# Side-chain replacements in a nanobody against a RelE/ParE family toxin

A binder at this site has to cover nonpolar surface while accommodating the charged groups around it. Leucine, valine, proline and aromatic side chains lie among glutamates and aspartates, on a surface built from helices, strands and loops. Burying the nonpolar groups is generally favorable, but burying a carboxylate without a polar partner is costly.

The target is a type II toxin-antitoxin system RelE/ParE family toxin from Actinomycetes, possibly one domain of it, and the binder is a 126-residue nanobody. All structures and binding outcomes here come from computational prediction, and none has been measured.

Target sequence: MTERARIHRQWRWWSAPKTGRRIAREEFEALPLHGRAALAEAIHRWTKGQALPHEVKALADSGGLFELRVQVGHDPFRAVFFKDTTVHSVCVLAVYMNQQKLPKADKDLAIRRMRQWKGAGR

Starting nanobody: QVQLVESGGGLVQAGGSLRLSCAVSGRTLFIAKLGWFRQAPGKEREFVAGIVWSSGTTYVADSAKGRFTISRDNAKNSVYLQMDSLKPEDTALYYCAASQRYPGLGSFRPSEFDYWGQGTQVTVSS

Folding the sequences together gives this model.
């Protein structure tokens, strides 16, 4: 990697349209500390263009969502986001999972939040 | 994995107060939210009050606003429902429930909760 290839992204948290509350940040902050810490490190790597192998995966049939993926012991955690611009990544939810695949209900919620963000002209 | 034990139910006259407790044990690290629900005979289980485990943010059903307060202690592992200005319509079996679902922390549908206590009876006489 060269100096010219360095990426600089900004992480944003999805906010509720009516209230402006950063709901996705509240969900992230509610996670157990070990998962929150591991996701925070992965978010930082993403913003610097230094995501680890397999850390980021496109979420199939979502219209542009990605998962930031961490595993702490047997505990899988995800932050789901989209690339709003080349600089801004918007996190639409953060989860603890008791399985390896994002539940359909969470995927549907993520898609709805992405559409709400885009519809509000942000 | 998570065990919930309610206590503090009983018989009280209308206008009176009760404090319900929910003792939480087991794998408590992964609890996202806890809710109080109630079920009167012949009715569906309904939400009363809820709390986000880590932040302490609370939610109260319209039927209980201004009368019921949910809280937890500083040591965690116990949640309380303070019920004031009780009415005969509050007569029900009250359940404590816990969820590990982190998306939608402000949502308290019964189907989102996997861990339920046995319930404690509240009876409000006129």
């Amino acid at each position: 990697m060269t100096e010219r290839a360095r990426i600089h992204r900004q992480w944003r948290w999805w906010s509720a349209p009516k209230t402006g509350r950063r709901i996705a940040r509240e969900e992230f902050e509610a996670l157990p500390l070990h998962g929150r810490a591991a996701l925070a490190e992965a978010i930082h790597r993403w913003t610097k263009g230094q995501a680890l192998p397999h850390e980021v995966k496109a979420l199939a049939d979502s219209g542009g969502l990605f998962e930031l993926r961490v595993q702490v012991g047997h505990d899988p955690f995800r932050a789901v986001f989209f690339k709003d611009t080349t600089v801004h990544s918007v996190c639409v939810l953060a989860v603890y999972m008791n399985q390896q695949k994002l539940p359909k209900a969470d995927k549907d919620l993520a898609i709805r939040r992405m559409r709400q963000w885009k519809g509000a002209g942000r | 994995q998570v065990q919930l034990v309610e206590s503090g139910g009983g018989l009280v006259q209308a206008g009176g107060s009760l404090r319900l407790s929910c003792a939480v044990s087991g794998r408590t690290l992964f609890i996202a939210k806890l809710g109080w629900f109630r079920q009167a005979p012949g009715k569906e289980r309904e939400f009363v009050a809820g709390i986000v485990w880590s932040s302490g943010t609370t939610y109260v059903a319209d039927s209980a606003k201004g009368r019921f307060t949910i809280s937890r202690d500083n040591a965690k592992n116990s949640v309380y429902l303070q019920m004031d200005s009780l009415k005969p319509e509050d007569t029900a079996l009250y359940y404590c429930a816990a969820s590990q679902r982190y998306p939608g922390l402000g949502s308290f549908r019964p189907s989102e909760f996997d861990y339920w206590g046995q319930g404690t009876q509240v009876t409000v006489s006129s």

Residues are numbered sequentially along each chain, not by an antibody scheme. Each trial modifies the best design so far, called the template, and is compared with it. Replacements are always in the binder.

At the start, the binder's CDR1 places Leu29 against target Pro32, and Phe30 against target Pro32, His34, Asp75 and Tyr96. Ser54 in CDR2 touches target Ala30. CDR3 supplies the rest, through Arg101, Tyr102, Pro103, Gly104 and Leu105.

## Trial 1: Ser54 to Asn and Gly106 to Tyr

With Ser54 changed to Asn and Gly106 to Tyr, the design is expected to be a much stronger binder. Ser54 only rests against target Ala30, whereas the longer Asn hydrogen-bonds to that residue's backbone. Gly106 has no lasting contact, but Tyr lies against target Arg21, Ile23 and Glu26 and hydrogen-bonds to Glu26. Binder Leu105 also gains a backbone hydrogen bond to target Glu27.

Tyrosine plausibly suits this mixed patch because its ring covers nonpolar atoms while its hydroxyl can pair with a carboxylate. The credit cannot be divided between the replacements, and both enter the template.

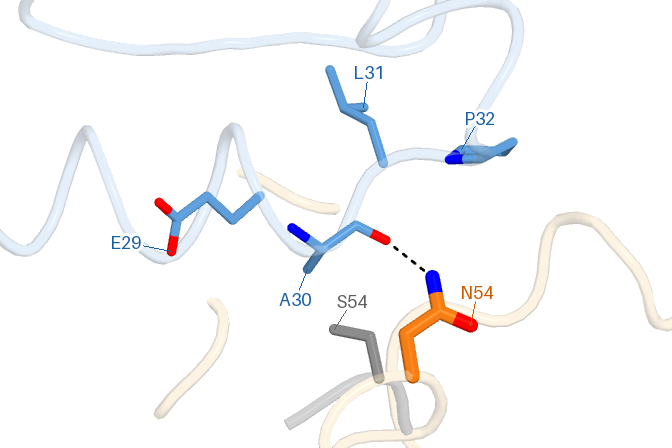
Binder Ser54 to Asn beside target Glu29, Ala30, Leu31 and Pro32, with the old side chain gray, the new one orange and target residues blue. Only one of the repeated predictions is pictured each time, with dashes for its possible hydrogen bonds; the text follows the consensus of the predictions, so the two can differ.

## Trial 2: Phe30 to Arg and Tyr102 to Leu

Replacing Phe30 with Arg and Tyr102 with Leu is expected to give a far weaker binder. The variant cannot be placed reliably on the target, so its contacts are unknown. In the template, Tyr102 covers target Ala30, Leu31, Pro32 and Tyr96, and Phe30 shares the last two. Removing both rings probably strips much of the cover from this nonpolar patch. The template stands.

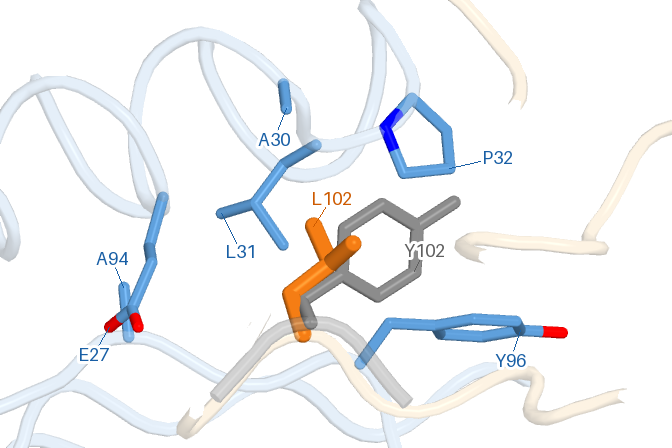
Binder Tyr102 to Leu, with target Ala30, Leu31, Pro32 and Tyr96.

## Trial 3: Gly104 to Arg

Gly104 to Arg yields what is expected to be a stronger binder. Arg keeps the glycine's backbone hydrogen bond to target Glu27. Its side chain adds a salt bridge with target Asp106, a hydrogen bond to the backbone of target Ala105, and contact with target Leu109. Binder Leu105 now touches target Ala30, while binder Arg101 gives up its own salt bridge with Asp106.

The aspartate therefore changes partners, and the gain probably comes from what else the new arginine reaches with its aliphatic stem and polar tip. Arg104 is carried forward.

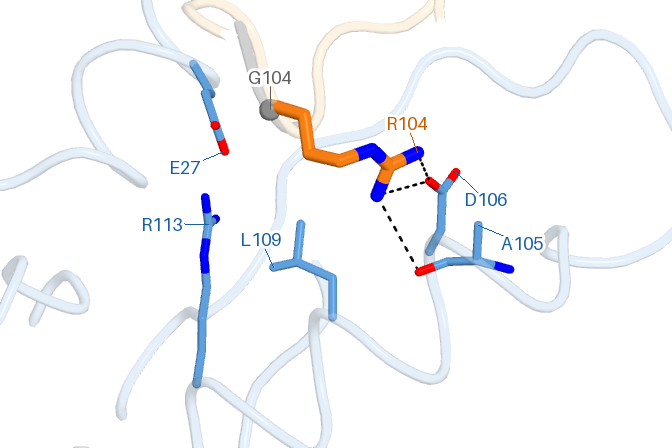
Binder Gly104 to Arg, with target Glu27, Ala105, Asp106 and Leu109.

## Trial 4: Tyr102 to Ile and Tyr106 to Gln

A much weaker binder is expected when Tyr102 becomes Ile and Tyr106 becomes Gln. Ile102 touches target Glu27, Ala30 and Leu31 and forms a backbone-to-backbone hydrogen bond with target Tyr96, but loses target Pro32. Gln106 only grazes target Ile23 and lacks the tyrosine's hydrogen bond to target Glu26.

Binder Pro103 picks up target Glu27, but CDR1 loosens: Leu29 leaves target Pro32, Phe30 leaves target His34, and Arg27 loses a salt bridge that it makes with target Asp75 in the template. The tyrosines may help seat the whole binder. Neither replacement is kept.

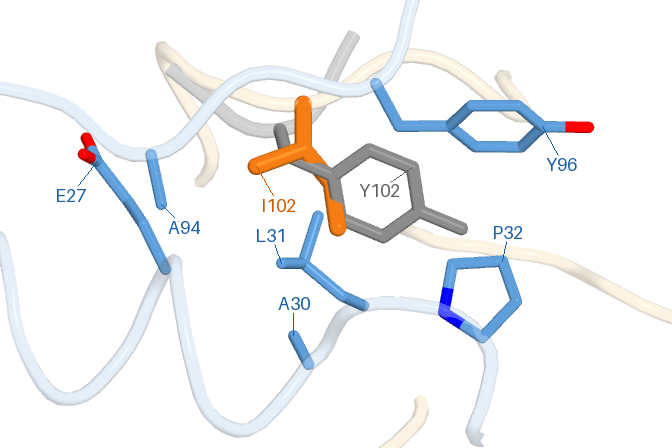
Binder Tyr102 to Ile, with target Glu27, Ala30, Leu31, Pro32 and Tyr96.

## Trial 5: Leu29 to Tyr

Changing Leu29 to Tyr leaves the expected binding about the same. Tyr retains the contact with target Pro32, reaches target His34 and hydrogen-bonds to the backbone of target Leu33. Meanwhile binder Pro103 loses target Val95. That loss may offset the gains, or this edge of the site may contribute little. The template keeps Leu29.

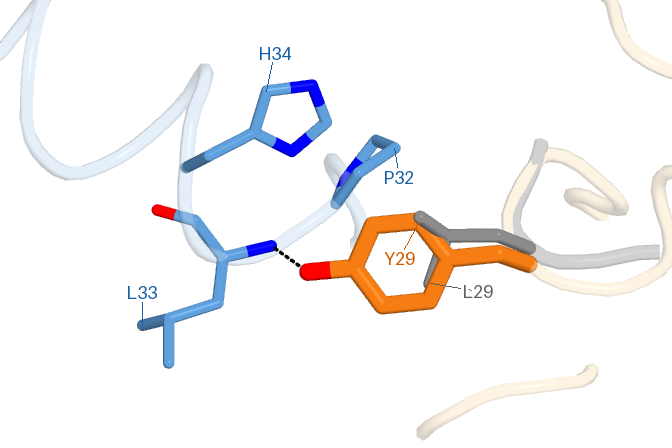
Binder Leu29 to Tyr, with target Pro32, Leu33 and His34.

## Trial 6: Pro103 to Trp and Arg104 to Val

The variant with Pro103 changed to Trp and Arg104 to Val is expected to bind far more weakly. No dependable bound arrangement emerges. In the template, Pro103 fits against target Leu93, Val95 and Asp106. Trp is much bulkier and lacks proline's restraint on the backbone, while Val cannot form a salt bridge with the aspartate. Either could be responsible, and both are discarded.

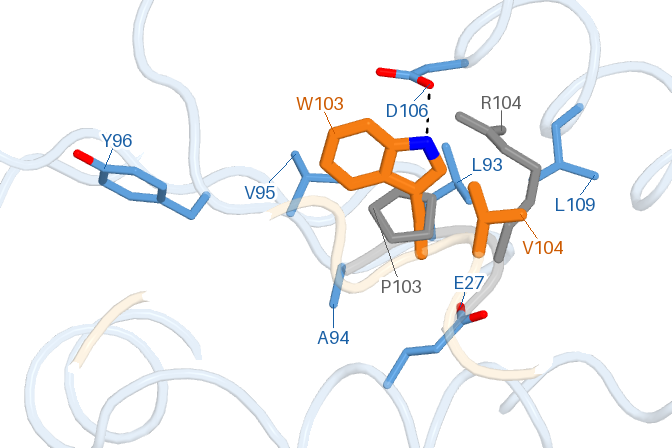
Binder Pro103 to Trp and Arg104 to Val, with target Leu93, Val95, Asp106 and Leu109.

## Trial 7: Tyr102 to Lys and Tyr106 to Asp

Tyr102 to Lys together with Tyr106 to Asp is expected to make a much weaker binder. Its position on the target is uncertain. Judging from the template, Lys would bring a charge to the nonpolar patch around target Leu31 and Pro32, and Asp would face the like charge of target Glu26. The template retains both tyrosines.

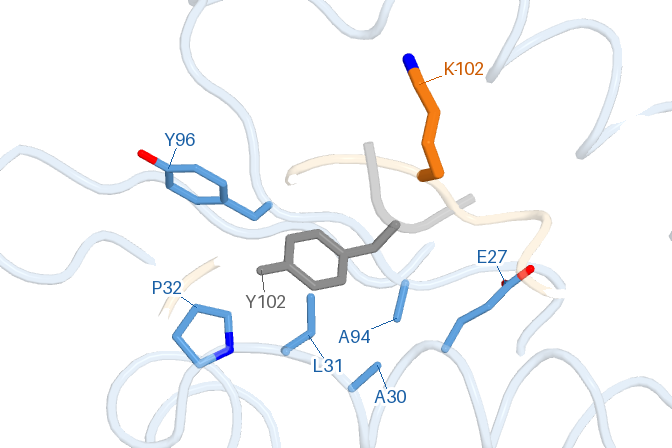
Binder Tyr102 to Lys, with target Ala30, Leu31, Pro32 and Tyr96.

## Trial 8: Pro103 to Ile and Tyr106 to Leu

When Pro103 becomes Ile and Tyr106 becomes Leu, expected binding falls sharply. The complex is too uncertain for contacts to be read. Both new side chains are hydrophobic, but Leu cannot hydrogen-bond to target Glu26 and Ile cannot restrain the loop as proline does. Nonpolar character alone seems insufficient for this pair of positions, and the template is unchanged.

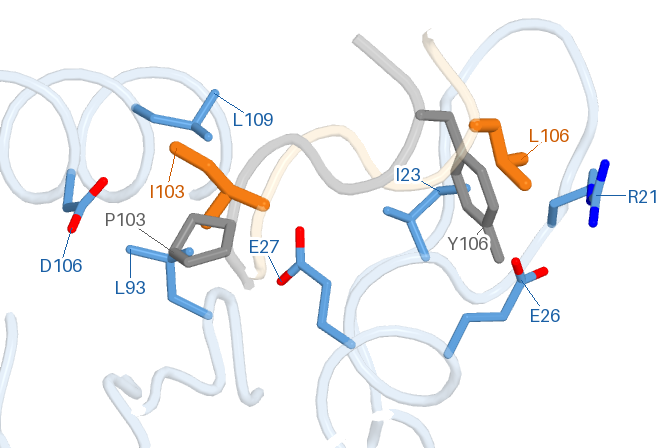
Binder Pro103 to Ile and Tyr106 to Leu, with target Ile23, Glu26, Leu93 and Asp106.

## Trial 9: Tyr102 to Phe and Pro103 to Lys

Replacing Tyr102 with Phe and Pro103 with Lys produces a design expected to be a far weaker binder. It has no convincing placement on the target. Phe removes only a hydroxyl, whereas Lys puts a flexible, charged chain where proline meets target Leu93 and Val95. Lys is the likelier cause, despite target Asp106 nearby, but Phe is not tested alone. Neither is adopted.

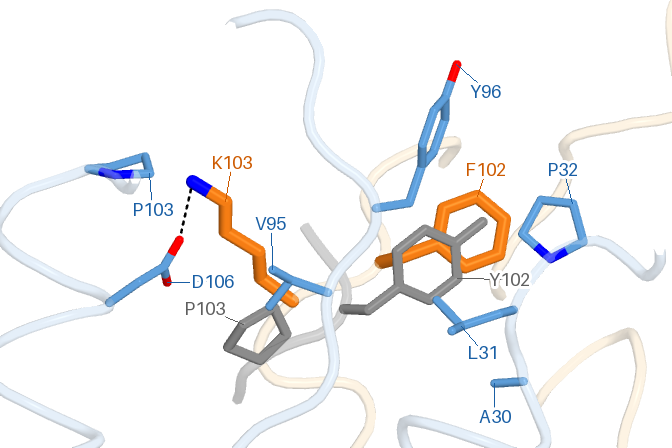
Binder Tyr102 to Phe and Pro103 to Lys, with target Leu31, Pro32, Val95, Tyr96 and Asp106.

## Trial 10: Phe30 to Asn and Tyr102 to Asn

With Asn in place of both Phe30 and Tyr102, a much weaker binder is expected. The prediction does not settle on a binding mode. Small polar amides are presumably poor substitutes for the rings that cover target Pro32 and Tyr96. The template stays as it is.

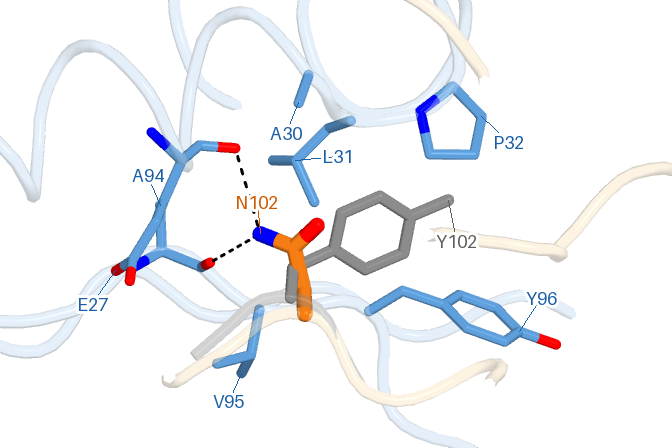
Binder Tyr102 to Asn, with target Ala30, Leu31, Pro32 and Tyr96.

## Trial 11: Asn54 to Trp and Leu105 to Trp

Introducing Trp at both Asn54 and Leu105 is expected to weaken binding greatly. The variant's fit to the target remains unresolved. Both original residues touch target Ala30, so two indole rings may crowd that spot, and Asn54's hydrogen bond to the target backbone is probably lost. Both replacements are dropped.

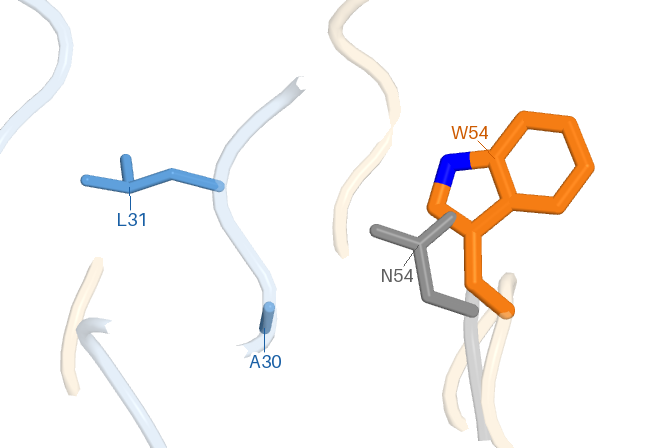
Binder Asn54 to Trp, laid onto the template's pose, beside target Ala30 and Leu31.

## Trial 12: Arg27 to His

The single replacement Arg27 to His is expected to give a much weaker binder. No trustworthy complex is obtained. In the template, this CDR1 arginine forms a salt bridge with target Asp75 and a hydrogen bond to target Tyr96. Histidine is shorter and mostly neutral, so it probably cannot maintain them. With nothing else changed, the result points directly to the value of Arg27, which stays.

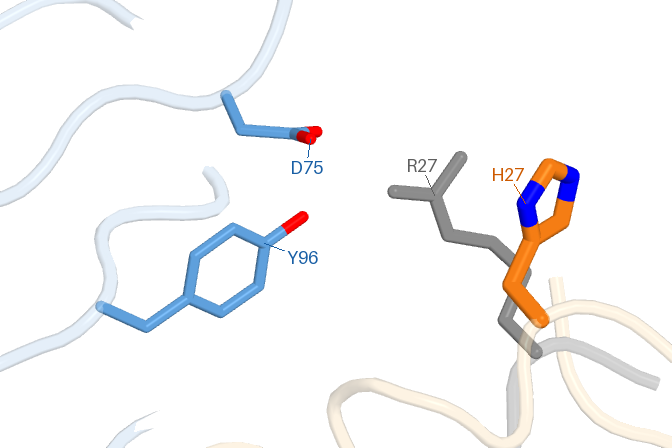
Binder Arg27 to His, with target Asp75 and Tyr96.

## Trial 13: Phe30 to Asn and Arg104 to Leu

Phe30 to Asn combined with Arg104 to Leu makes for a far weaker expected binder. Its contacts cannot be assigned with confidence. The pair removes a nonpolar group beside target Tyr96 and a positive charge beside target Asp106, which may loosen CDR1 and CDR3 at once. The template is retained.

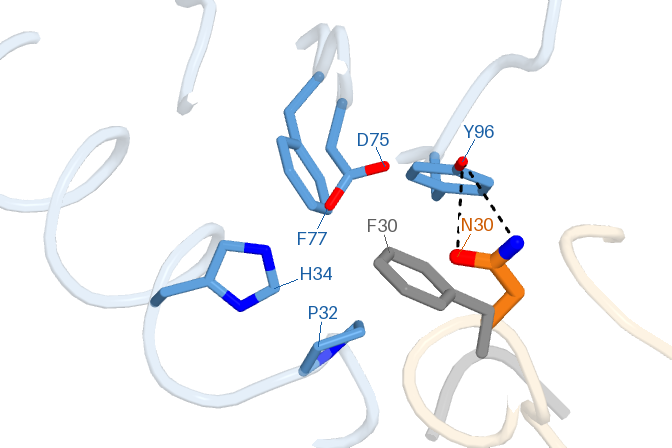
Binder Phe30 to Asn, with target Pro32, His34, Asp75 and Tyr96.

## Trial 14: Phe30 to Thr and Tyr106 to Trp

After Phe30 is changed to Thr and Tyr106 to Trp, the design is expected to be a much weaker binder. Of the phenylalanine's partners, Thr keeps only target Tyr96. Trp spreads over target Arg21, Ile23, Glu26 and Glu27 but makes no hydrogen bond to Glu26. Elsewhere, binder Leu29, Pro103 and Leu105 lose their packing against target Pro32, Asp106 and Glu27, respectively. The larger ring evidently does not make up for these losses, and neither replacement is kept.

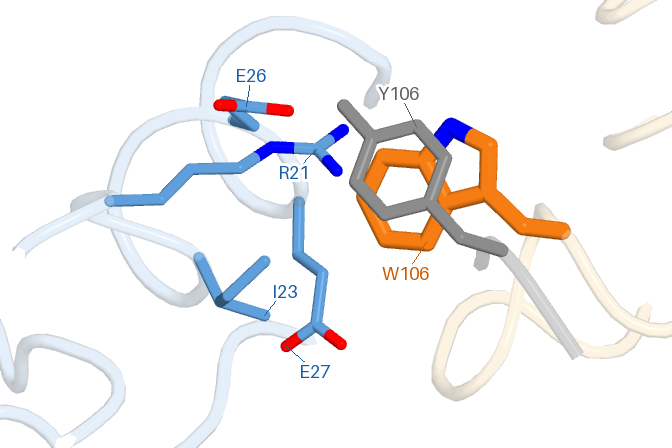
Binder Tyr106 to Trp, with target Arg21, Ile23, Glu26 and Glu27.

## Trial 15: Asn54 to Gly and Pro103 to Ile

A far weaker binder is expected from Asn54 to Gly with Pro103 to Ile. Gly makes no sustained contact, forfeiting the hydrogen bond and packing at target Ala30, and binder Leu105 also leaves that residue. Ile103 keeps all of proline's partners and adds target Leu109. The cost may lie in the lost grip on Ala30 or in a more flexible CDR3, which the contacts would not reveal. The template does not change.

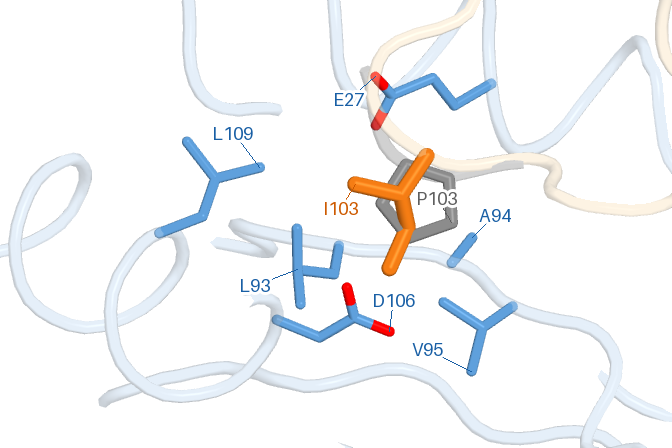
Binder Pro103 to Ile, with target Leu93, Val95, Asp106 and Leu109.

## Trial 16: Arg104 to Leu

On its own, Arg104 to Leu is expected to give a weaker binder. Leu preserves the backbone hydrogen bond to target Glu27 and the contact with target Leu109, but loses the polar links to target Ala105 and Asp106. Binder Arg101 resumes its salt bridge with Asp106, while binder Pro103 loses touch with that residue.

As with glycine at 104, a bridge from Arg101 appears to be an incomplete substitute. The drop is milder than in trial 13, suggesting that Asn30 adds to the damage there. Arg104 remains.

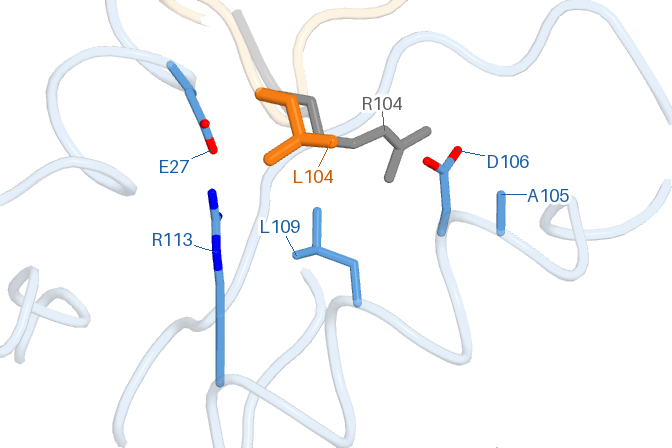
Binder Arg104 to Leu, with target Glu27, Ala105, Asp106 and Leu109.

## Trial 17: Phe30 to Leu and Trp53 to Val

With Phe30 changed to Leu and Trp53 to Val, the design is expected to be a stronger binder. Leu30 stays against target Asp75 and Tyr96 but gives up target Pro32 and His34, and binder Leu29 also leaves Pro32. Neither Trp nor Val at CDR2 position 53 touches the target consistently.

The contacts do not explain the improvement. Smaller side chains might let the loops settle more comfortably, but neither replacement is isolated. Both enter the template.

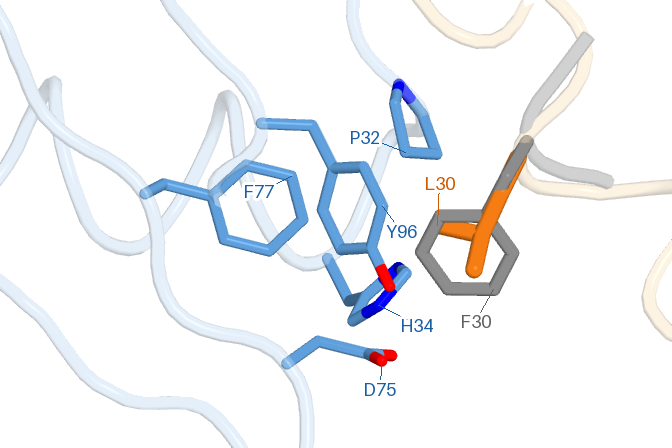
Binder Phe30 to Leu, with target Pro32, His34, Asp75 and Tyr96.

## Trial 18: Leu30 to Phe and Pro103 to Trp

Returning Leu30 to Phe while changing Pro103 to Trp is expected to make a much weaker binder. The variant has no well-defined place on the target. Phe30 is compatible with earlier templates, so suspicion falls mainly on Trp103, which may be too large for the space beside target Leu93 and Val95. The template is kept.

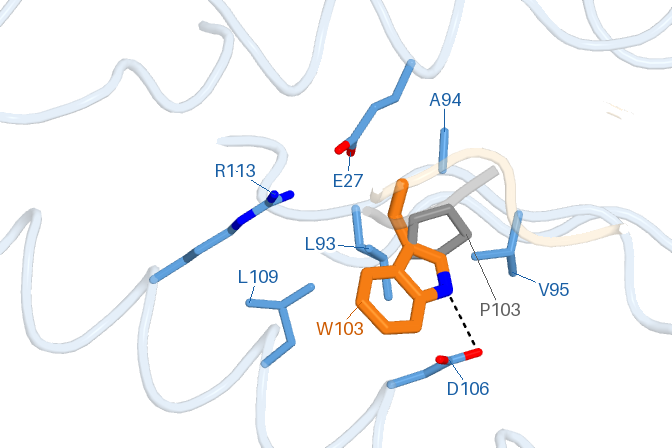
Binder Pro103 to Trp, with target Leu93, Val95, Asp106 and Leu109.

## The final design

The best design is the template from trial 17, expected to be a far stronger binder than the starting nanobody. It carries Phe30 to Leu, Trp53 to Val, Ser54 to Asn, Gly104 to Arg and Gly106 to Tyr. Its interface is predicted with confidence. In this complex, binder Gln100 also lies against target Tyr96, and Asn54 touches target Ala30 without the earlier hydrogen bond.

Final nanobody: QVQLVESGGGLVQAGGSLRLSCAVSGRTLLIAKLGWFRQAPGKEREFVAGIVVNSGTTYVADSAKGRFTISRDNAKNSVYLQMDSLKPEDTALYYCAASQRYPRLYSFRPSEFDYWGQGTQVTVSS

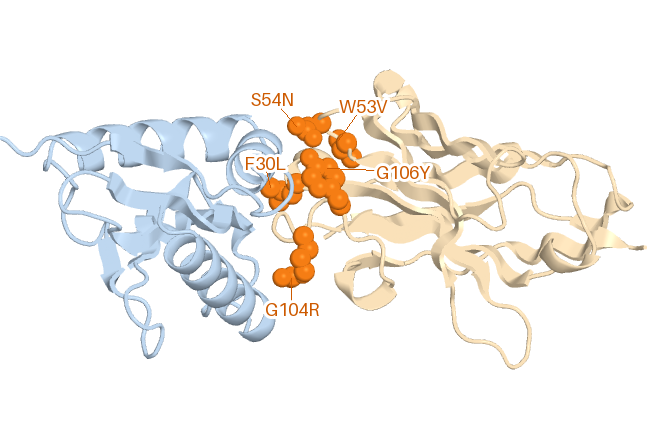
The whole final complex, with the target pale blue, the binder pale orange and side chains that differ from the start as orange spheres.

## What the target wants from a binder

The predictions favor a nonpolar center flanked by specific polar partners. The clearest evidence, from single replacements, is for arginine at binder position 27, facing target Asp75, and at 104, facing target Asp106.

Between them, the favored designs keep Tyr102 over target Ala30, Leu31, Pro32 and Tyr96, and compact Pro103 against target Leu93 and Val95. Target Glu27 is met by the CDR3 backbone and Leu105, and target Glu26 by the ring and hydroxyl of Tyr106. A modest side chain such as Asn54 suits target Ala30, and binder position 30 accepts hydrophobic Leu or Phe. These preferences are less certain because they rest on paired replacements.

The predictions argue against removing either arginine, putting polar or charged residues at binder positions 30 and 102, giving up Pro103 or Tyr106, and crowding the interface with tryptophan. Extra contacts alone, as with Tyr29, do not ensure stronger predicted binding.